# A nanobody against a DUF3221 domain-containing protein

The target is a DUF3221 domain-containing protein from Fictibacillus.

Target sequence: MRYALILITINMLLFGCSSTTFFEGELLENKKVHLIVDCSDEVNRGENNVKDLGYLCKVVVTVKTVFLNENSEKINSEQLQNGANLKIVLYGPSKISKNVESREVEAKEIHMLTD

Starting nanobody: QVQLVESGGGLVQAGDSLRLACAASGITDSILIMGWFRQAPGKEREYIARIIWSSGSTYYADSVKGRYTISRDNAKNTAYLQMNSLKPEDTANYYCAAQELRETGGRIVPDEYWGQGTQVTVSS

In silico complex, binder last:
């Protein structure tokens, strides 16, 4: 039982290294049914130096997506302004990488962050 | 097709300043990010700075922190790199890059464009 707990803990750490259930980034464009978000920090997570120009994420918005302001109050997506710092909450673990297909994600929640 | 043309390079002395410009033309969608890289002889290409086109937010490599400033002029589709307190170690070919996001069939297709480069040489 003790060795089984250690193995589970080690495996959880290894599997969680590159995946995430949320990320933060700057809103570049609000196209209503999706957002274009700068996700360079997540793509480069764990990098000491930024070596690429940048990476963009397509964040799909649905009728189920919850938008919250800095005070955790519900808002409309139209209240998001370009340049806003956002936390994008996903439905489950996703690896957001240099692969373009990995950067098309569906948002469960979108939070405006305080500067 | 987007084309990037750098200008402003040249030969200067240590301690001098230079301003590089990168003019973008042939834009079919919107530019989202522009930035600068450099490559010295025998070295790998090095990231310098980038600017988010819509917001003006800027990001810098540690190697140029406090000495370089990136800016933009939206009306001219031009990014600038102000380089102050130049050192011989800054000698390199400087490249502009830009990202234009295209959407095809509901998917994002990031298009990245590069200039031909402009030489900066800093003598001691």
């Amino acid at each position: 039982m003790r060795y089984a707990l250690i193995l589970i803990t080690i495996n959880m750490l290894l599997f969680g290294c590159s995946s995430t259930t949320f990320f933060e980034g700057e809103l570049l464009e609000n196209k209503k049914v999706h957002l274009i978000v700068d996700c360079s920090d997540e793509v480069n997570r764990g990098e000491n130096n930024v070596k690429d120009l940048g990476y963009l994420c397509k964040v799909v918005v649905t009728v189920k997506t919850v938008f919250l302001n800095e005070n955790s109050e519900k808002i409309n997506s139209e209240q998001l302004q370009n340049g806003a710092n956002l936390k994008i909450v996903l439905y489950g673990p996703s690896k957001i990488s240099k692969n373009v297909e990995s950067r098309e994600v569906e948002a469960k929640e979108i939070h405006m962050l305080t500067d | 097709q987007v084309q990037l043309v750098e200008s402003g390079g040249g030969l200067v002395q240590a301690g001098d300043s230079l301003r590089l410009a990168c003019a973008a033309s042939g834009i079919t969608d919107s530019i989202l990010i522009m930035g600068w890289f450099r490559q010295a002889p025998g070295k790998e290409r090095e990231y310098i700075a980038r600017i988010i086109w819509s917001s003006g937010s800027t990001y810098y490599a540690d190697s140029v922190k406090g000495r370089y400033t990136i800016s933009r002029d939206n009306a001219k589709n031009t990014a600038y790199l102000q380089m102050n307190s130049l050192k011989p170690e800054d000698t390199a070919n400087y490249y502009c890059a830009a990202q234009e996001l295209r959407e095809t069939g509901g998917r994002i297709v990031p298009d990245e464009y590069w200039g031909q480069g402009t030489q900066v040489t800093v003598s001691s």

All structures and binding changes here come from computational prediction, not laboratory measurement.

## CDR1 and CDR2

The first variant combines L32F and S55M in the nanobody (numbered sequentially along the chain), and predicted binding is unchanged. In CDR1, F32 keeps leucine's contact with target L56 but loses target E29. In CDR2, M55 trades serine's hydrogen bond to target E26 for packing against target N82 and G83. The starting design remains the parent, the best design so far, on which each variant is built and judged.

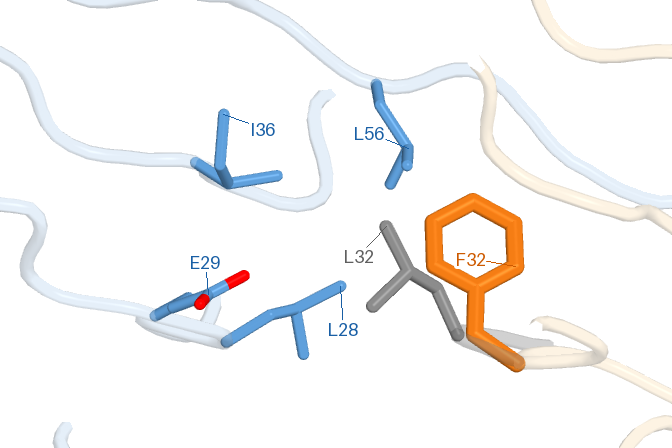
L32F, with the old side chain in gray, the new one in orange, and target L28, E29, I36 and L56 in blue. These views use one predicted model apiece and draw its polar contacts as dashes; some don't hold up in repeat predictions, and the text doesn't count them.

Together, I33D and I52Y are predicted to impair binding severely. In the parent, I33 rests on target L53, and I52 on target E26 and L28. The variant cannot be placed reliably, so its contacts are unknown. Burying a charge beside leucine is a plausible cost, but either replacement could be responsible.

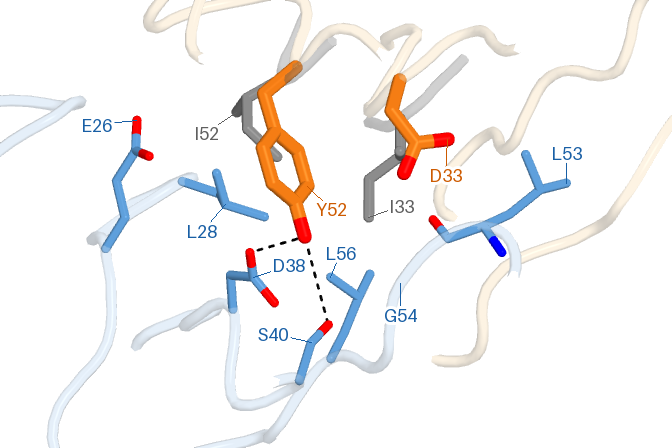
I52Y and I33D with target E26, L28, D38, S40, L53, G54 and L56.

S55H alone is disfavored by the calculation. Histidine touches target G83 but gives up the hydrogen bond to target E26, suggesting that a small hydroxyl suits this carboxylate better than a ring does.

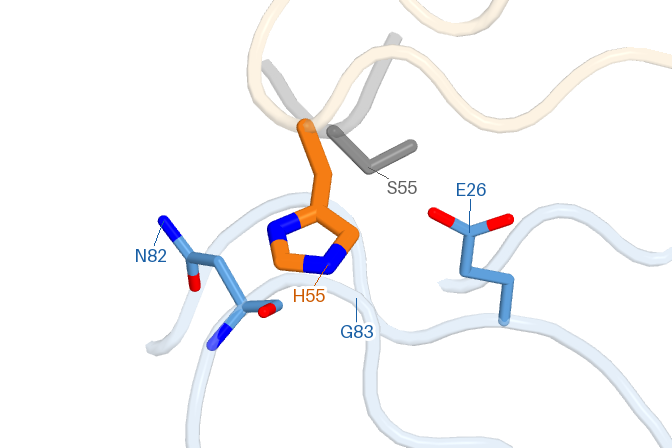
S55H beside target E26, N82 and G83.

With S55Y, predicted binding is also reduced. Tyrosine reaches target L28, N82 and G83, yet the bond to target E26 disappears, as does binder R50's packing on target L53. Touching more surface need not repay a lost hydrogen bond, although the earlier methionine variant shows that the loss is sometimes tolerated.

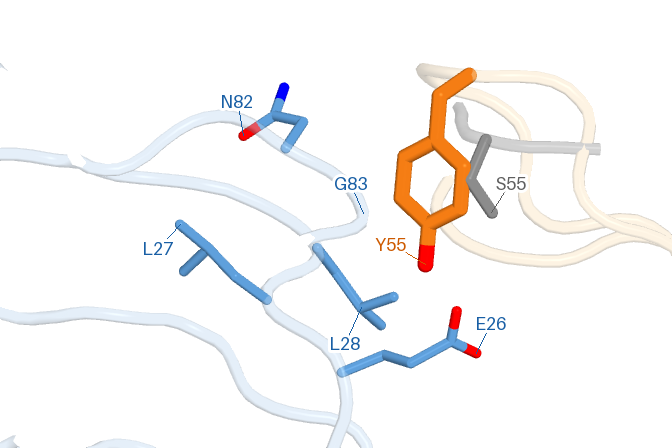
S55Y among target E26, L27, L28, N82 and G83.

## CDR3 and its neighboring loops

A variant carrying L32I, G35N, L101A and G106D is strongly disfavored by the calculation. In the parent, L32 and L101 both lie against target L56, G35 grazes target L53, and the G106 backbone hydrogen-bonds to target K58. No dependable pose emerges for the variant. Shortening L101 may remove useful packing, and replacing glycines may crowd the fold, but these effects cannot be separated.

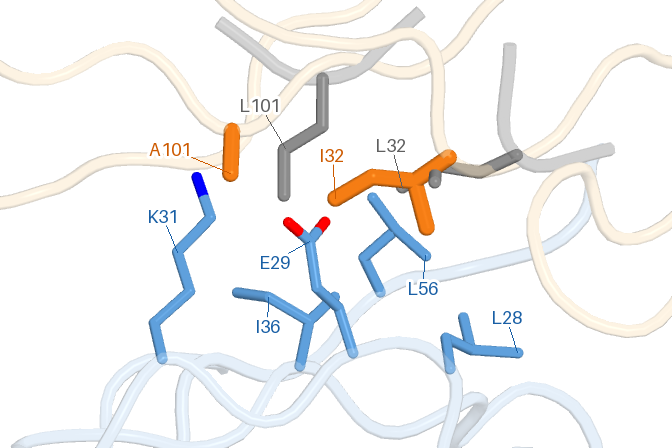
L32I and L101A with target L28, E29, K31, I36 and L56.

Pairing S54V with I108M improves predicted binding. Valine packs against target N82, which serine only brushed. M108 keeps the backbone hydrogen bond to target E104 and the contact with target K58, leaves target I36, and adds packing on target L56, C57, R103 and E104. Flexible methionine may follow this surface better than branched isoleucine, though valine could share the credit. Both replacements enter the parent.

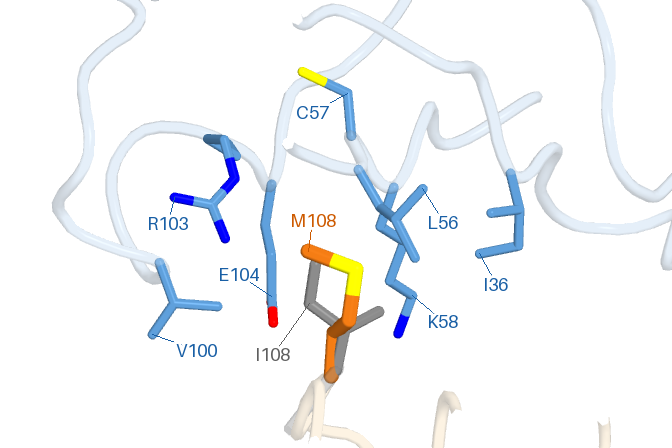
I108M with target I36, L56, C57, K58, V100, R103 and E104.

The S57G and A98P variant is predicted to bind far worse, and it has no trustworthy pose. Glycine removes the hydroxyl that S57 offers target E26. A98 hardly meets target L53, so any harm from proline more likely comes from constraining the backbone at the base of CDR3.

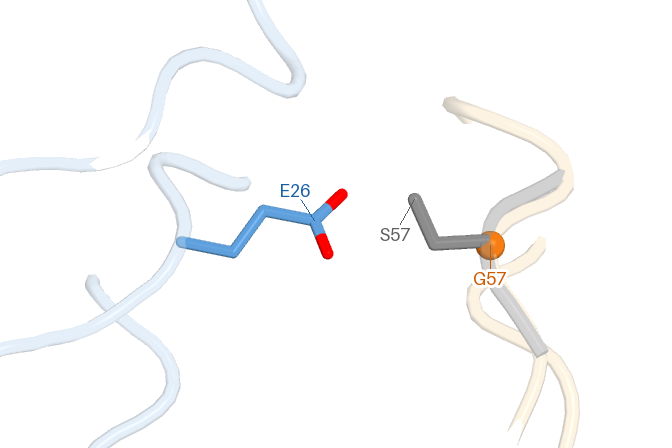
S57G near target E26, with the variant laid onto the parent's pose.

Predicted binding falls sharply with V54E and S57P. Glutamate loses valine's packing on target N82 and finds no stable partner, while proline touches target E26 but cannot donate a hydrogen bond. Distant contacts also vanish, including binder Y47 with target V50 and binder E103 with target H34, which suggests a wider shift in the fit.

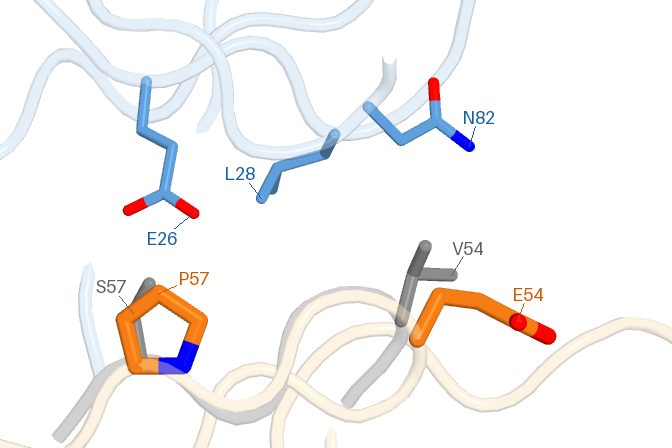
S57P and V54E with target E26, L28 and N82.

The single replacement L101Y greatly improves predicted binding. Tyrosine retains leucine's packing on target I36 and L56, reaches target K31 and hydrogen-bonds to target H34. A ring with a polar tip seems well matched to this hydrophobic patch and its polar rim. Nearby, binder E103 switches its salt bridge from target K31 to target K58. Y101 is carried forward.

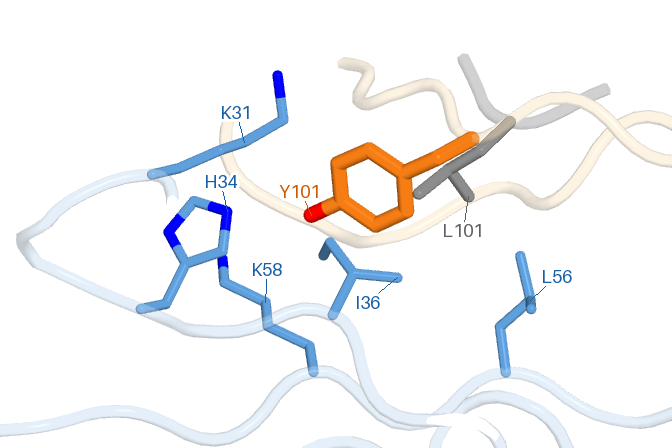
L101Y with target K31, H34, I36, L56 and K58.

## CDR1 and the target's 53–56 segment

I33F is inferior to this parent by the score. Isoleucine touches only target L53, whereas phenylalanine also meets target D38, G54 and L56. However, binder L32 loses its contact with target L28, and binder R50 its hydrogen bond to target S40. In this setting, the ring may gain its contacts at its neighbors' expense.

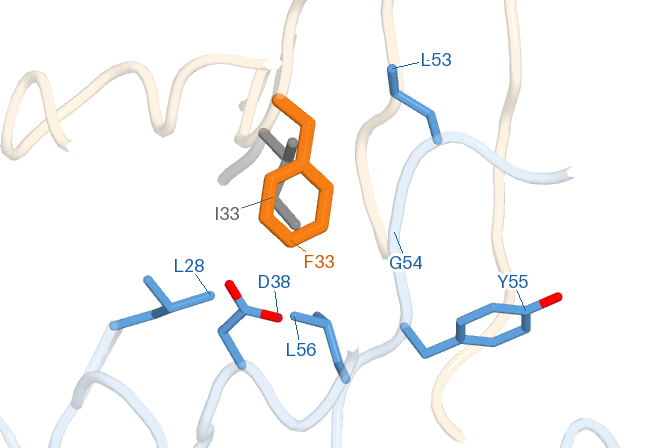
I33F with target L28, D38, L53, G54, Y55 and L56.

Combining S30K, L32A, I33F and E103I is predicted to improve binding. K30 forms a salt bridge with target E29, which serine scarcely reached, although it also sits near the like charge of target K31. A32 keeps target L56 but releases target L28, and F33 spreads across target D38 and L53 through L56. I103 exchanges a salt bridge with target K58 for packing on target H34, while binder Y101 now hydrogen-bonds to target E29.

The smaller residue at 32 may make room for phenylalanine, or the other replacements may simply outweigh its cost. All four pass into the parent.

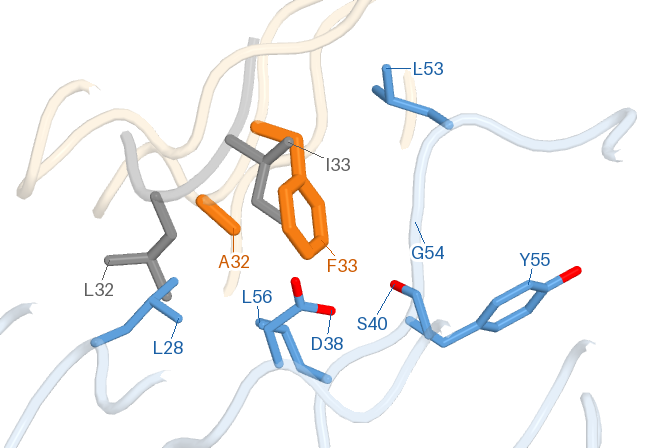
I33F and L32A with target L28, D38, S40, L53, G54, Y55 and L56.

## The target's acidic side chains

S57N with R107K leaves predicted binding about the same, and neither is kept. Asparagine preserves the hydrogen bond to target E26, consistent with position 57 needing a donor more than serine specifically. Lysine, like arginine before it, only skims target K58 and E104.

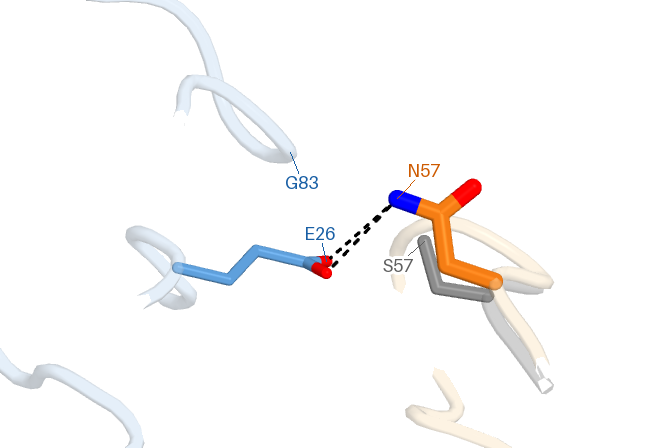
S57N beside target E26 and G83.

The calculation is similarly indifferent to R50Y plus Y59K. The parent's R50 makes a salt bridge with target D38 and hydrogen bonds to target S40 and the L53 backbone. Tyrosine replaces these with a hydrogen bond to D38 and still packs on L53. K59, where tyrosine had little contact, gains a salt bridge with target D41. Gains and losses may cancel, and the parent stands.

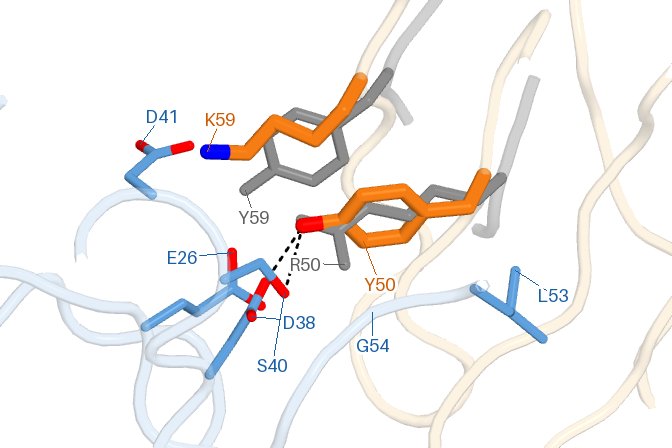
R50Y and Y59K with target E26, D38, S40, D41, L53 and G54.

Predicted binding is unchanged by K30R. Arginine reproduces lysine's salt bridge with target E29 and its proximity to target K31, so either positive side chain appears to serve. Lysine stays.

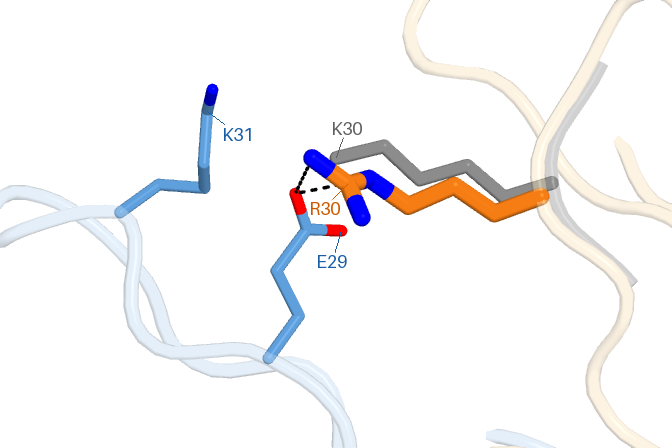
K30R beside target E29 and K31.

The variant with R50K and I52L is predicted to bind worse. Lysine keeps the bonds to target D38 and S40 but misses the backbone of target L53. Leucine holds target E26 but loses target L28 and D38. Both replacements conserve chemical class, so shape probably matters: arginine spreads its donors more widely, and isoleucine branches closer to the backbone.

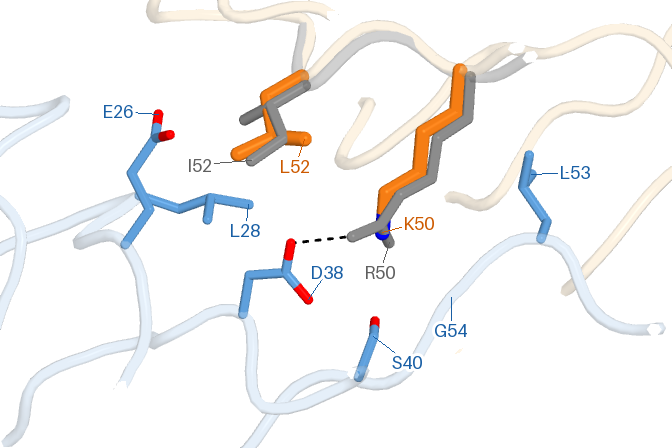
R50K and I52L with target E26, L28, D38, S40, L53 and G54.

K30R, A32I, S55K and A97L together greatly reduce predicted binding. K55 bonds to the backbone of target G83 in place of target E26, and R30 loses the salt bridge with target E29. I32 still touches target L56, and L97 gains packing on target L53, but binder M108 loses its backbone bond to target E104. Since K30R alone is neutral, the other replacements or their combination probably cause the drop.

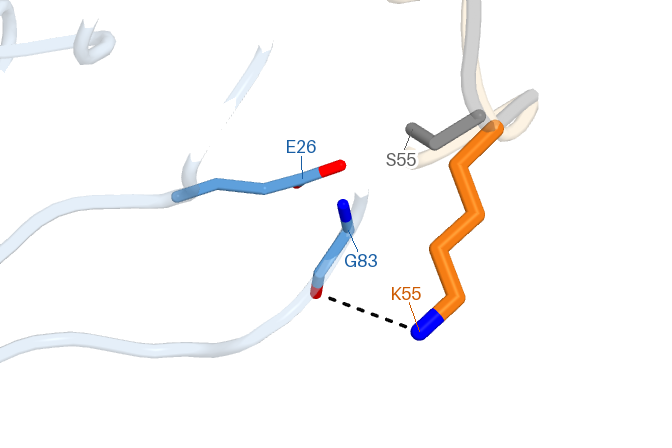
S55K near target E26 and G83.

## CDR3 and the CDR2 tip

A98M makes no appreciable difference to predicted binding and is not adopted. Methionine, like alanine, has only marginal contact with target L53, so its extra length apparently adds nothing to the interface.

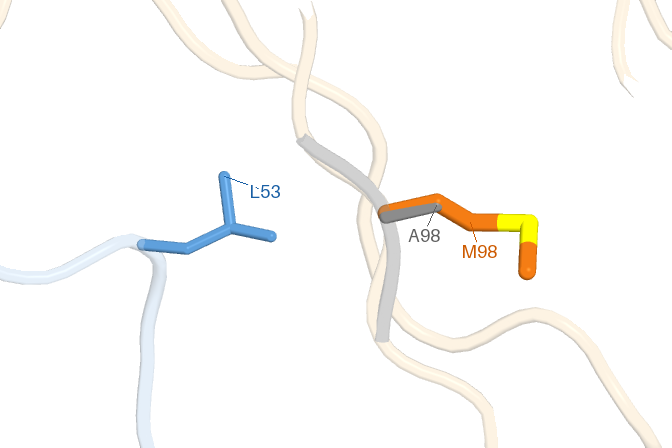
A98M near target L53.

The calculation disfavors Y101E. Glutamate touches target L28 but abandons the packing on target I36 and L56. It also puts a negative charge near target E29, where tyrosine made a hydrogen bond. Lost hydrophobic cover and repulsion probably both contribute.

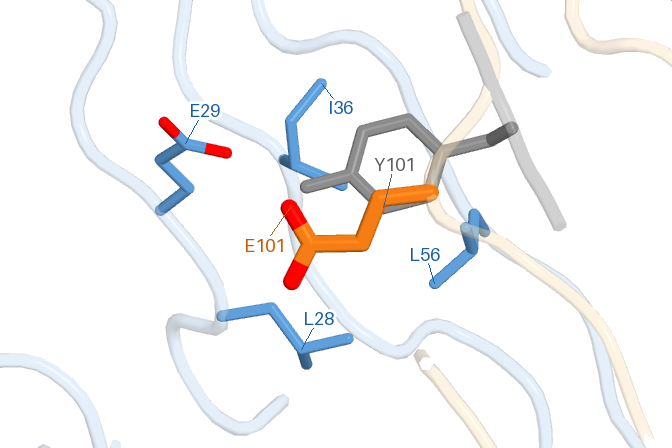
Y101E with target L28, E29, I36 and L56.

A variant with V54I, S55T, Y101A and R107N is far inferior by the score. I54 retreats from target L28 and N82, T55 keeps the hydrogen bond to target E26, and N107 loses an already faint contact. A101 barely reaches target L56, and binder K30 loses its salt bridge with target E29. Removing the ring is a likely contributor, given the other results at 101, but it is not isolated here.

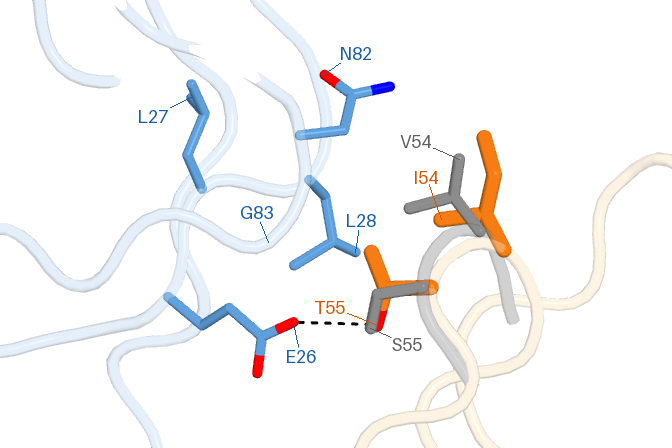
S55T and V54I with target E26, L27, L28, N82 and G83.

## The whole interface

The best design carries S30K, L32A, I33F, S54V, L101Y, E103I and I108M. It is predicted to bind far better than the start, with a confidently modelled interface.

Final nanobody: QVQLVESGGGLVQAGDSLRLACAASGITDKIAFMGWFRQAPGKEREYIARIIWVSGSTYYADSVKGRYTISRDNAKNTAYLQMNSLKPEDTANYYCAAQEYRITGGRMVPDEYWGQGTQVTVSS

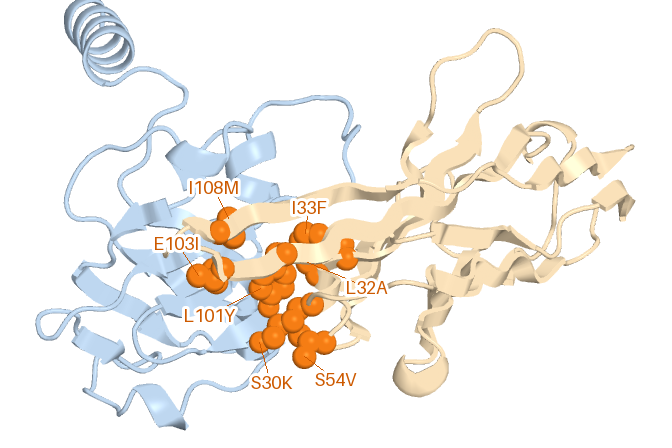
The final complex, with the target in pale blue, the binder in pale orange, and side chains that differ from the start as orange spheres.

The predictions favor hydrophobic cover over target I36, L53 and L56. The clearest evidence is for tyrosine at binder position 101, which combines packing with a hydrogen bond. Methionine at 108 and valine at 54 are favored as a pair. Phenylalanine at 33 is favored only in company with K30, A32 and I103. Framework residues F37 and Y47 also pack against the target's 50–53 loop, though no variant tests them.

Around this patch, the favored designs supply partners for the target's acids: lysine or arginine at binder 30 for target E29, arginine at binder 50 for target D38, and small hydrogen-bond donors at binder 55 and 57 for target E26. Binder I52 packs between them, against target E26, L28 and D38.

The predictions argue against histidine or tyrosine at binder 55 and glutamate at 101. Less directly, because the evidence comes from combined replacements, they discourage alanine at 101, glycine or proline at 57, and acidic residues at 33 or 54. Added bulk is most promising where it leaves the neighboring hydrogen bonds and packing intact.